Interviewer: The target is methylmalonyl-CoA epimerase: MIGQLNHIAIAVPNLEEAASVYRNILGAKVTDPVALPEHGVTTVFVELPNTKIELLEALGDDSPIAGFIERNPKGGMHHICLEVGDIMEARDKLIAEGAHFAGSDEPKNGAHNKLVLFMHPKDFCGTLIELEQV

The starting minibinder is: SDDDYDESYVFQLAWQVSRMYPKESIDELREILEEWLKPMFKSFGMDEEKQRRLIDEFLERVRKVR

This is the structural model for those sequences.
């Protein structure tokens, strides 16, 4: 079953500007920027007591997220990651309730070496949901 | 436009998938993406030419960062 909200990912056109809003206007703790050239992004985390918000900026004009930014020039919600204790149990229950997957209906190792599934945004009010087994 | 929203979801999932398979060649990643994106392409009613265009657009960017 669904556990904690692991993170919310938001793609932004200007990382420093977005981070400043969270840090200076909302008073949140925001980490230093980290470049991830292998993924084509620079990231910060807005650290909250119960979750984190990942802000993603394109690293260079040829970033793989540039297509998203071009279609959403002010930025926007990229995905939400929800933790599950048993991803096969969650999968089976979601199938039984008629939910659809955005990709593979078999769990695969995600970028953090944990099993993941992606739920179709049409079933979740236009949100790409990532389930990640913890 | 509505097309922009549907295409955005394709790129969102494609980016997640590309991070899961960081060592694969562009040809290998294309095959993976073609399989992974089938449910979205079907649900959004995207024809074969549009599917190819979106995958090509995404992979051209991946090629430049890998």
């Amino acid at each position: 079953m669904i556990g904690q909200l692991n993170h919310i990912a938001i793609a932004v056109p200007n990382l420093e500007e977005a981070a400043s809003v969270y840090r200076n206007i909302l008073g949140a703790k925001v980490t230093d920027p980290v470049a991830l050239p292998e993924h084509g992004v620079t990231t910060v985390f807005v650290e909250l007591p119960n979750t984190k918000i990942e802000l993603l900026e394109a690293l260079g004009d040829d970033s793989p997220i540039a297509g998203f930014i071009e279609r959403n020039p002010k930025g926007g919600m990229h995905h939400i990651c929800l933790e599950v204790g048993d991803i096969m149990e969650a999968r089976d229950k979601l199938i039984a309730e008629g939910a659809h997957f955005a990709g593979s209906d078999e769990p695969k190792n995600g970028a953090h070496n944990k099993l993941v599934l992606f739920m179709h945004p049409k079933d979740f009010c236009g949100t790409l949901i990532e389930l990640e087994q913890v | 436009s509505d097309d922009d929203y549907d295409e955005s979801y394709v790129f969102q999932l494609a980016w997640q998938v590309s991070r899961m398979y960081p060592k694969e060649s562009i040809d290998e990643l294309r095959e993976i993406l073609e399989e992974w994106l089938k449910p979205m392409f079907k649900s959004f009613g995207m024809d074969e030419e549009k599917q190819r265009r979106l995958i090509d657009e995404f992979l051209e960017r991946v090629r430049k960062v890998r």

Designer: All structures and binding effects here are computed predictions, not measurements.

Interviewer: The first mutant is W15Y, in the binder's first helix. W15 hydrogen-bonds to the target's H39 backbone and rests against V41, L56, P64, I65 and H78. What happens?

Designer: It is predicted to bind better and becomes the baseline. Tyrosine gives up the hydrogen bond and L56 but keeps the rest, while binder R19 gains a hydrogen bond to target H39. The smaller ring may fit more comfortably.

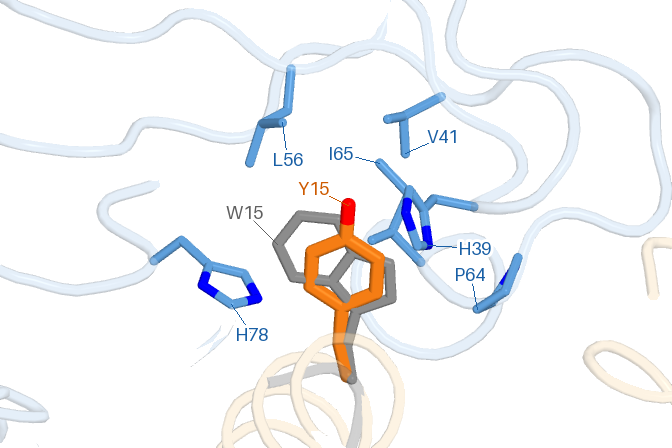
W15Y near target H39, V41, P64 and H78, with the old side chain gray, the new one orange and target residues blue. The close-ups each come from a single predicted structure, whose polar contacts are dashed; some don't hold up in repeat predictions, and the text doesn't count them.

Interviewer: What about W36E, in the second helix, where tryptophan covers target G103, S104, K108 and F118?

Designer: Predicted affinity holds steady, so W36 stays. Glutamate forms a salt bridge with K108 and a hydrogen bond to the S104 backbone, which may offset the lost packing.

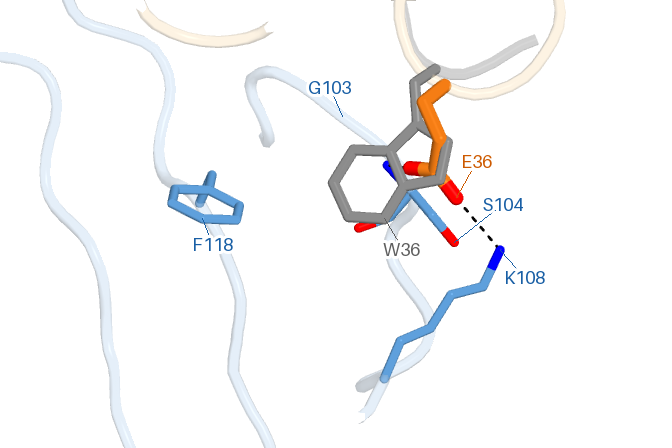
W36E beside target G103, S104, K108 and F118.

Interviewer: In the third helix, V62 touches target P64. How does V62F fare?

Designer: Predicted binding is much weaker. Phenylalanine still meets P64, but contacts shift elsewhere, and binder R19 loses its hydrogen bond to target H39. The bulky ring may disturb how the binder sits.

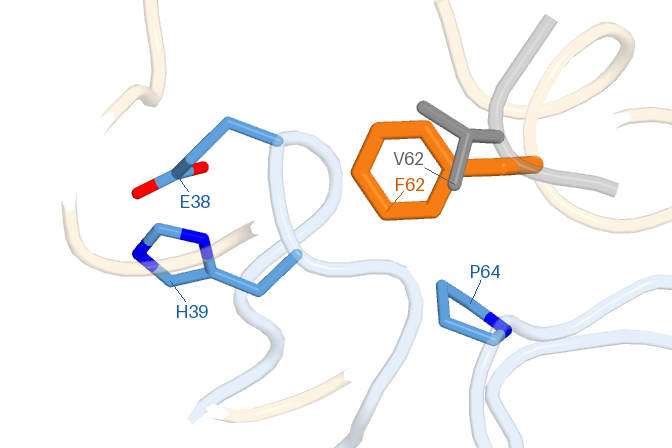
V62F with target E38, H39 and P64.

Interviewer: Next come Q12R, M20F and F44Y together. On the target, Q12 meets F68 and hydrogen-bonds to the H78 backbone, M20 lies against G110, V116 and F118, and F44 touches H120.

Designer: This mutant is expected to be a far weaker binder. The old contacts persist at these positions, R12 additionally reaches target M77 and L128, and F20 reaches A111. All the replacements are larger, so crowding is plausible, but none can be singled out.

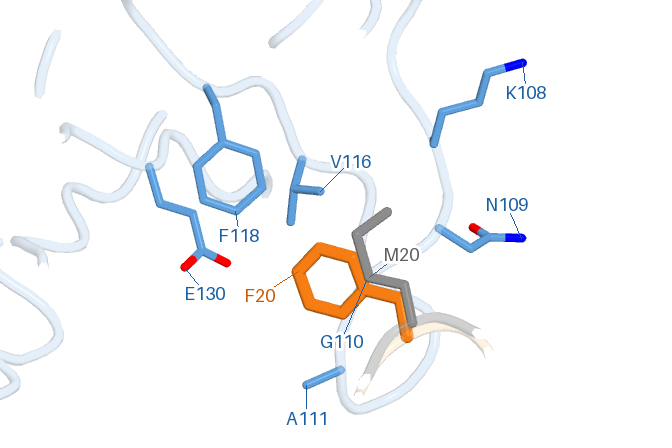
M20F among target G110, A111, V116 and F118.

Interviewer: And F11I? That first-helix ring leans on target G67 and R71.

Designer: Predicted affinity falls. Isoleucine keeps both and adds F68, but binder E57 loses its salt bridge to target R71. Branching close to the backbone may suit this helical position poorly.

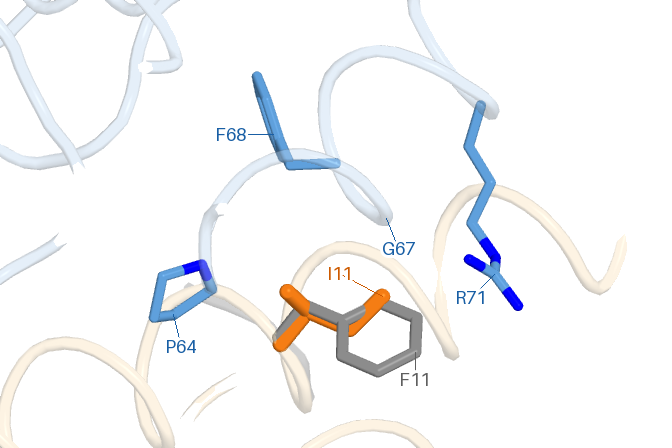
F11I facing target G67, F68 and R71.

Interviewer: Q12A changes the glutamine that contacts target F68 and hydrogen-bonds to the H78 backbone. The result?

Designer: It is expected to be a stronger binder, and the baseline now carries W15Y and Q12A. Alanine touches both residues without the hydrogen bond, and binder F11 now reaches F68 too. A small, helix-favoring residue probably lets the surfaces settle together.

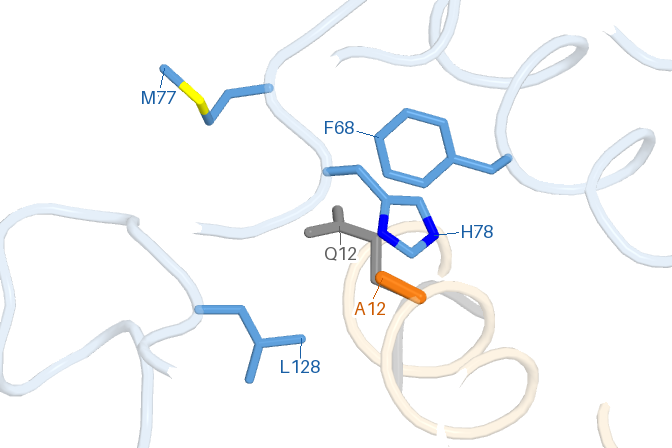
Q12A next to target F68 and H78.

Interviewer: Y9, also in the first helix, touches target P121 and G126 and hydrogen-bonds to the G126 backbone. What does Y9D do?

Designer: Predicted binding is essentially unchanged, and Y9 remains. Aspartate retains only P121, suggesting that the link to G126 is dispensable.

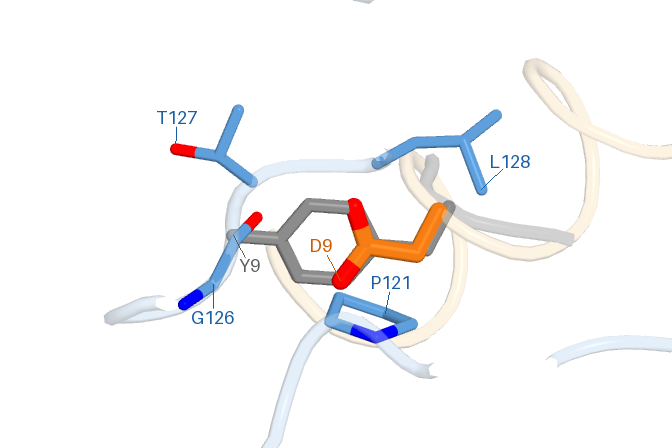
Y9D near target P121 and G126.

Interviewer: Then M20V. In this baseline, methionine lies along target K108, G110 and V116.

Designer: Predicted affinity drops sharply. Valine only grazes K108, N109, G110 and F118. It seems too short to fill the space that methionine's flexible chain occupies.

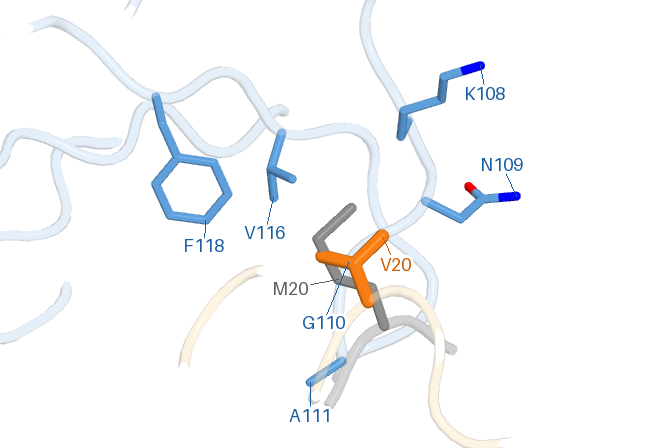
M20V with target K108, G110, V116 and F118.

Interviewer: Suppose M20V comes with P22Q and W36E. Binder P22, in a loop, has no lasting target contact, while M20 and W36 sit on the patch around target K108.

Designer: The mutant is predicted to bind far worse. Q22 hydrogen-bonds to target H39, but V20 holds only G110 and E36 hardly reaches the surface. M20V could account for the loss, given its effect alone.

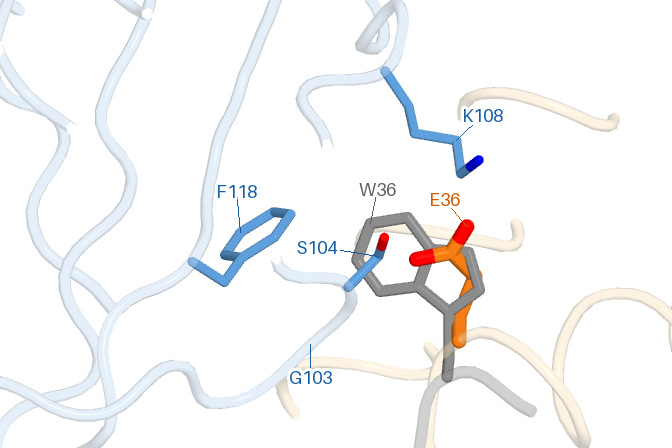
W36E by target G103, S104, K108 and F118.

Interviewer: How about Q16L, in the first helix, where glutamine touches target H78 and F118?

Designer: Predicted affinity barely moves, so the baseline stands. Leucine adds target H79, while binder Y15 loses target P64. This site apparently doesn't need a polar side chain.

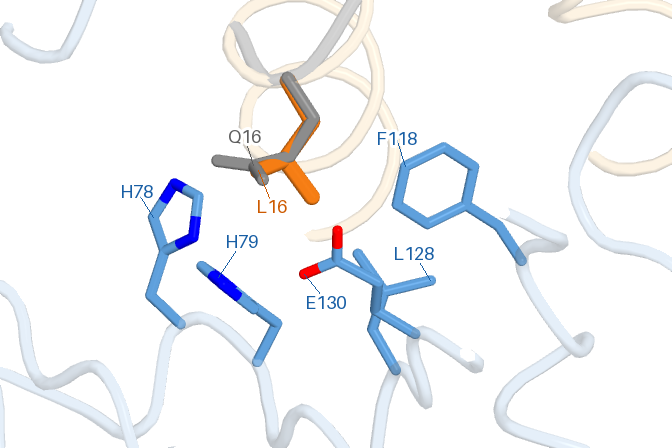
Q16L against target H78, H79 and F118.

Interviewer: Now E7D, S8N and F44W. E7 forms a salt bridge with target R71, S8 touches F68, and F44 touches H120.

Designer: Predicted binding weakens greatly. Those contacts all survive, and N8 adds a hydrogen bond to target N72. Binder P39 loses target A102, but the contacts don't explain so large a loss or identify its source.

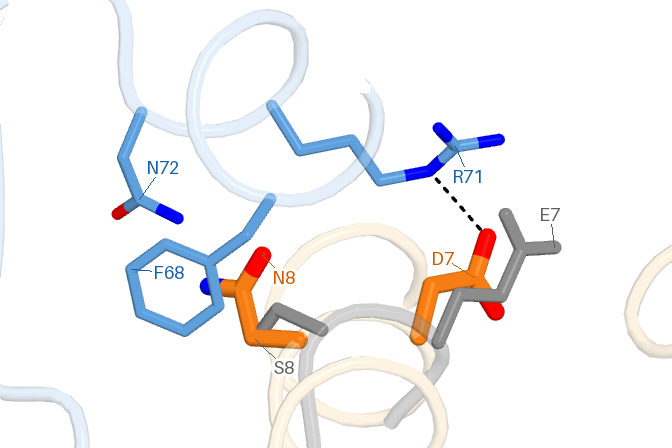
S8N and E7D near target F68, R71 and N72.

Interviewer: L13 points from the first helix toward target A102 and F118. What follows from L13A?

Designer: A much weaker binder is expected. Alanine loses F118 and only brushes A102 and L128, and neighboring contacts rearrange. Removing leucine probably leaves a hollow in the nonpolar center of the interface.

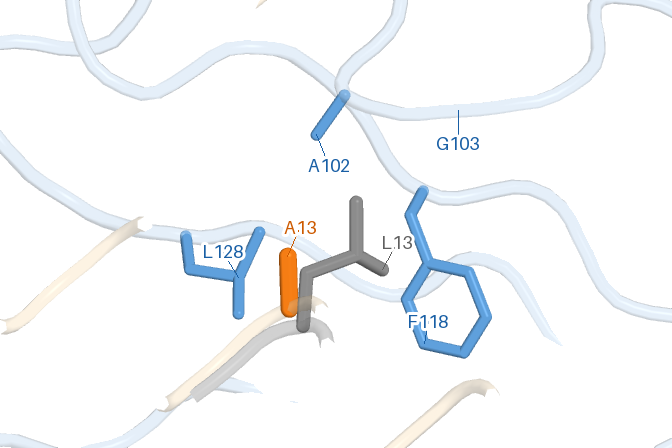
L13A with target A102, F118 and L128.

Interviewer: Take D4W, R19Q and R61H. D4 touches target R71, and R19 hydrogen-bonds to H39. R61, in the third helix, lies along target D62, S63, P64 and A66 and forms a salt bridge with E70.

Designer: Predicted affinity falls steeply. Q19 preserves the hydrogen bond, but W4 makes only glancing contact, and H61 keeps just S63 and A66. The lost salt bridge may contribute, though this mutant can't separate the effects.

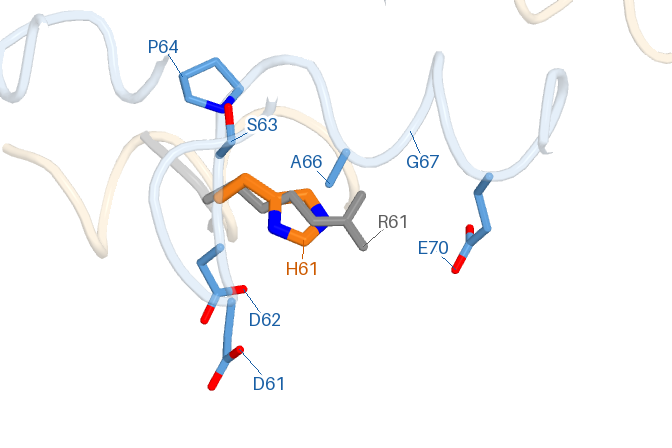
R61H beside target D62, S63, A66 and E70.

Interviewer: What of Y9W, F11D and V62S? On the target, Y9 meets P121 and G126, F11 meets G67, F68 and R71, and V62 meets P64.

Designer: Together they are predicted to bind much worse. W9 loses G126 and S62 scarcely reaches P64, although D11 forms a salt bridge with R71. Reduced nonpolar packing could be responsible, but the individual shares are unknown.

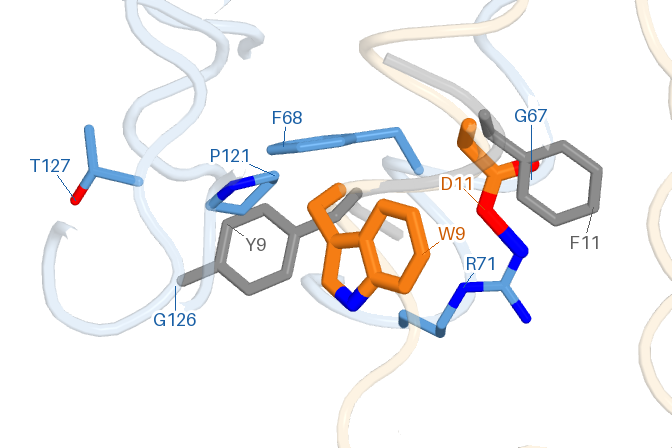
F11D and Y9W with target G67, F68, R71, P121 and G126.

Interviewer: Another mutant combines D4E, R19F and M20A. D4 touches target R71, R19 hydrogen-bonds to H39, and M20 spans K108, G110 and V116.

Designer: Predicted binding is far weaker. E4 keeps R71, F19 trades the hydrogen bond for packing against L36, H39 and A111, and A20 retains only G110. Shortening position 20 is a likely contributor, judging by M20V.

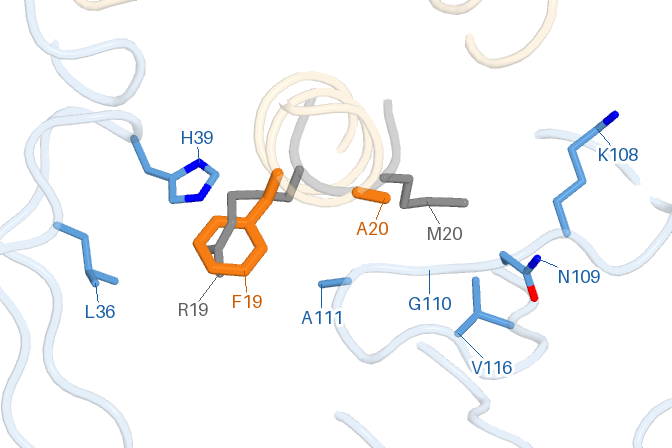
M20A and R19F near target L36, H39, G110 and A111.

Interviewer: In the second helix, M40 contacts target A102 and P121. How does M40Y compare?

Designer: It is expected to be a much weaker binder. Tyrosine touches target H120 and P121, and both it and binder P39 lose A102. The rigid ring may push this helix out of place.

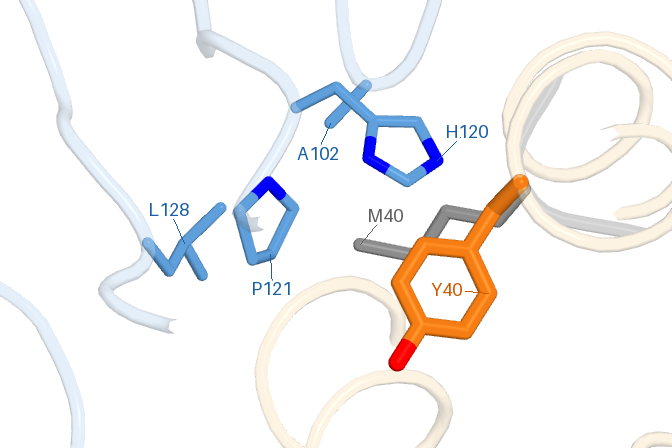
M40Y with target A102, H120 and P121.

Interviewer: And R61E? The arginine runs along target D62, S63, P64 and A66 and pairs with E70.

Designer: Predicted affinity declines. Glutamate hydrogen-bonds to the S63 backbone, but loses the salt bridge and puts negative charge near D62. This acidic patch probably prefers a positive partner.

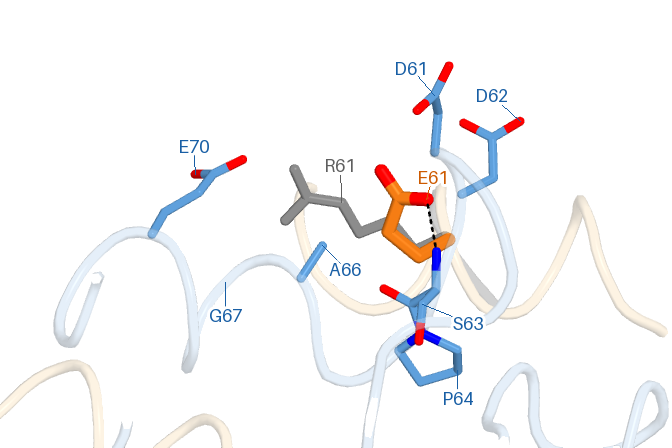
R61E near target D62, S63 and E70.

Interviewer: What if that arginine, with the same contacts, is replaced through R61W?

Designer: The mutant is predicted to bind far worse. Its placement is too uncertain to describe new contacts. Tryptophan lacks arginine's charge and flexibility, and either could matter.

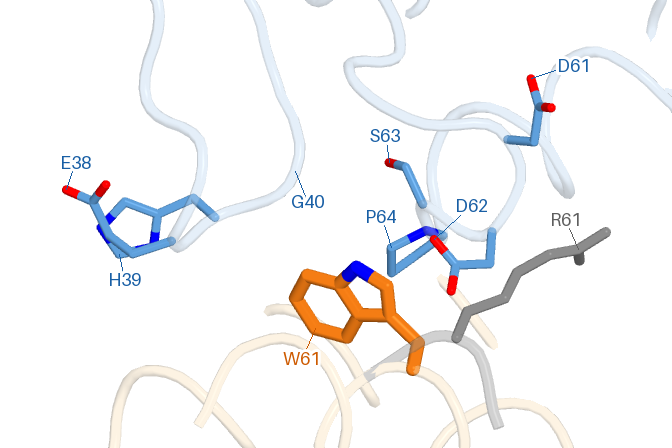
R61W with target D62, S63 and P64.

Interviewer: Consider Y5R, F11L and Q16L, all in the first helix. Y5 just brushes target N72, F11 touches G67, F68 and R71, and Q16 touches H78 and F118.

Designer: Predicted binding is stronger, making this the baseline. R5 has no persistent target contact, L11 keeps G67 and R71, and L16 adds H79. Leucine may suit the helix at position 11 better than isoleucine does. Still, Q16L alone is neutral and the others aren't isolated, so the credit belongs to the combination.

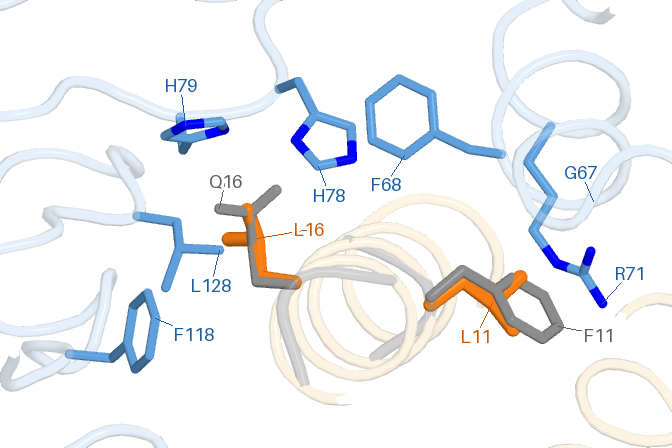
Q16L and F11L with target G67, R71, H78, H79 and F118.

Interviewer: Which design comes out best overall?

Designer: That one, carrying Y5R, F11L, Q12A, W15Y and Q16L. It is predicted to bind far better than the start, with a confidently modelled interface. Its sequence is: SDDDRDESYVLALAYLVSRMYPKESIDELREILEEWLKPMFKSFGMDEEKQRRLIDEFLERVRKVR

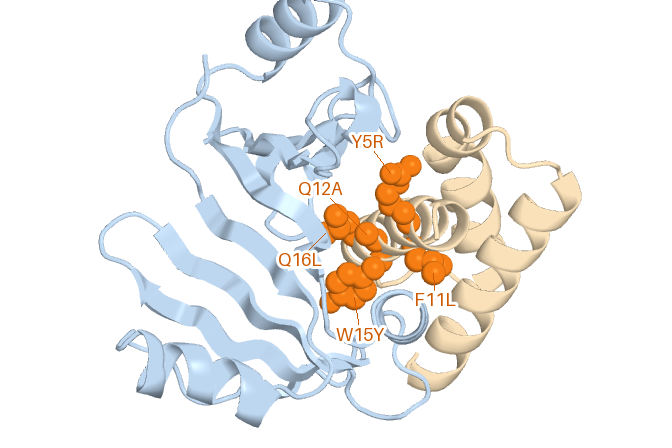
The final complex, with the target pale blue, the binder pale orange and side chains that differ from the start as orange spheres.

Interviewer: So what does this target want from a binder?

Designer: The predictions favor a closely fitted, largely nonpolar face on the first helix. That means alanine at binder position 12 against target F68 and H78, leucine at 13 against A102 and F118, tyrosine at 15 against V41, P64 and I65, and methionine at 20 against G110 and V116. Leucines at 11 and 16 work in combination with R5.

On the other helices, they favor methionine at 40 beside target A102 and P121, valine at 62 against P64, and arginine at 61 between acidic D62 and E70. Positions 9 and 36 each tolerate an acidic replacement on its own.

They argue against shortening 13 or 20, isoleucine at 11, aromatic rings at 40, 61 or 62, and negative charge at 61. Throughout, fit appears to matter more than extra hydrogen bonds.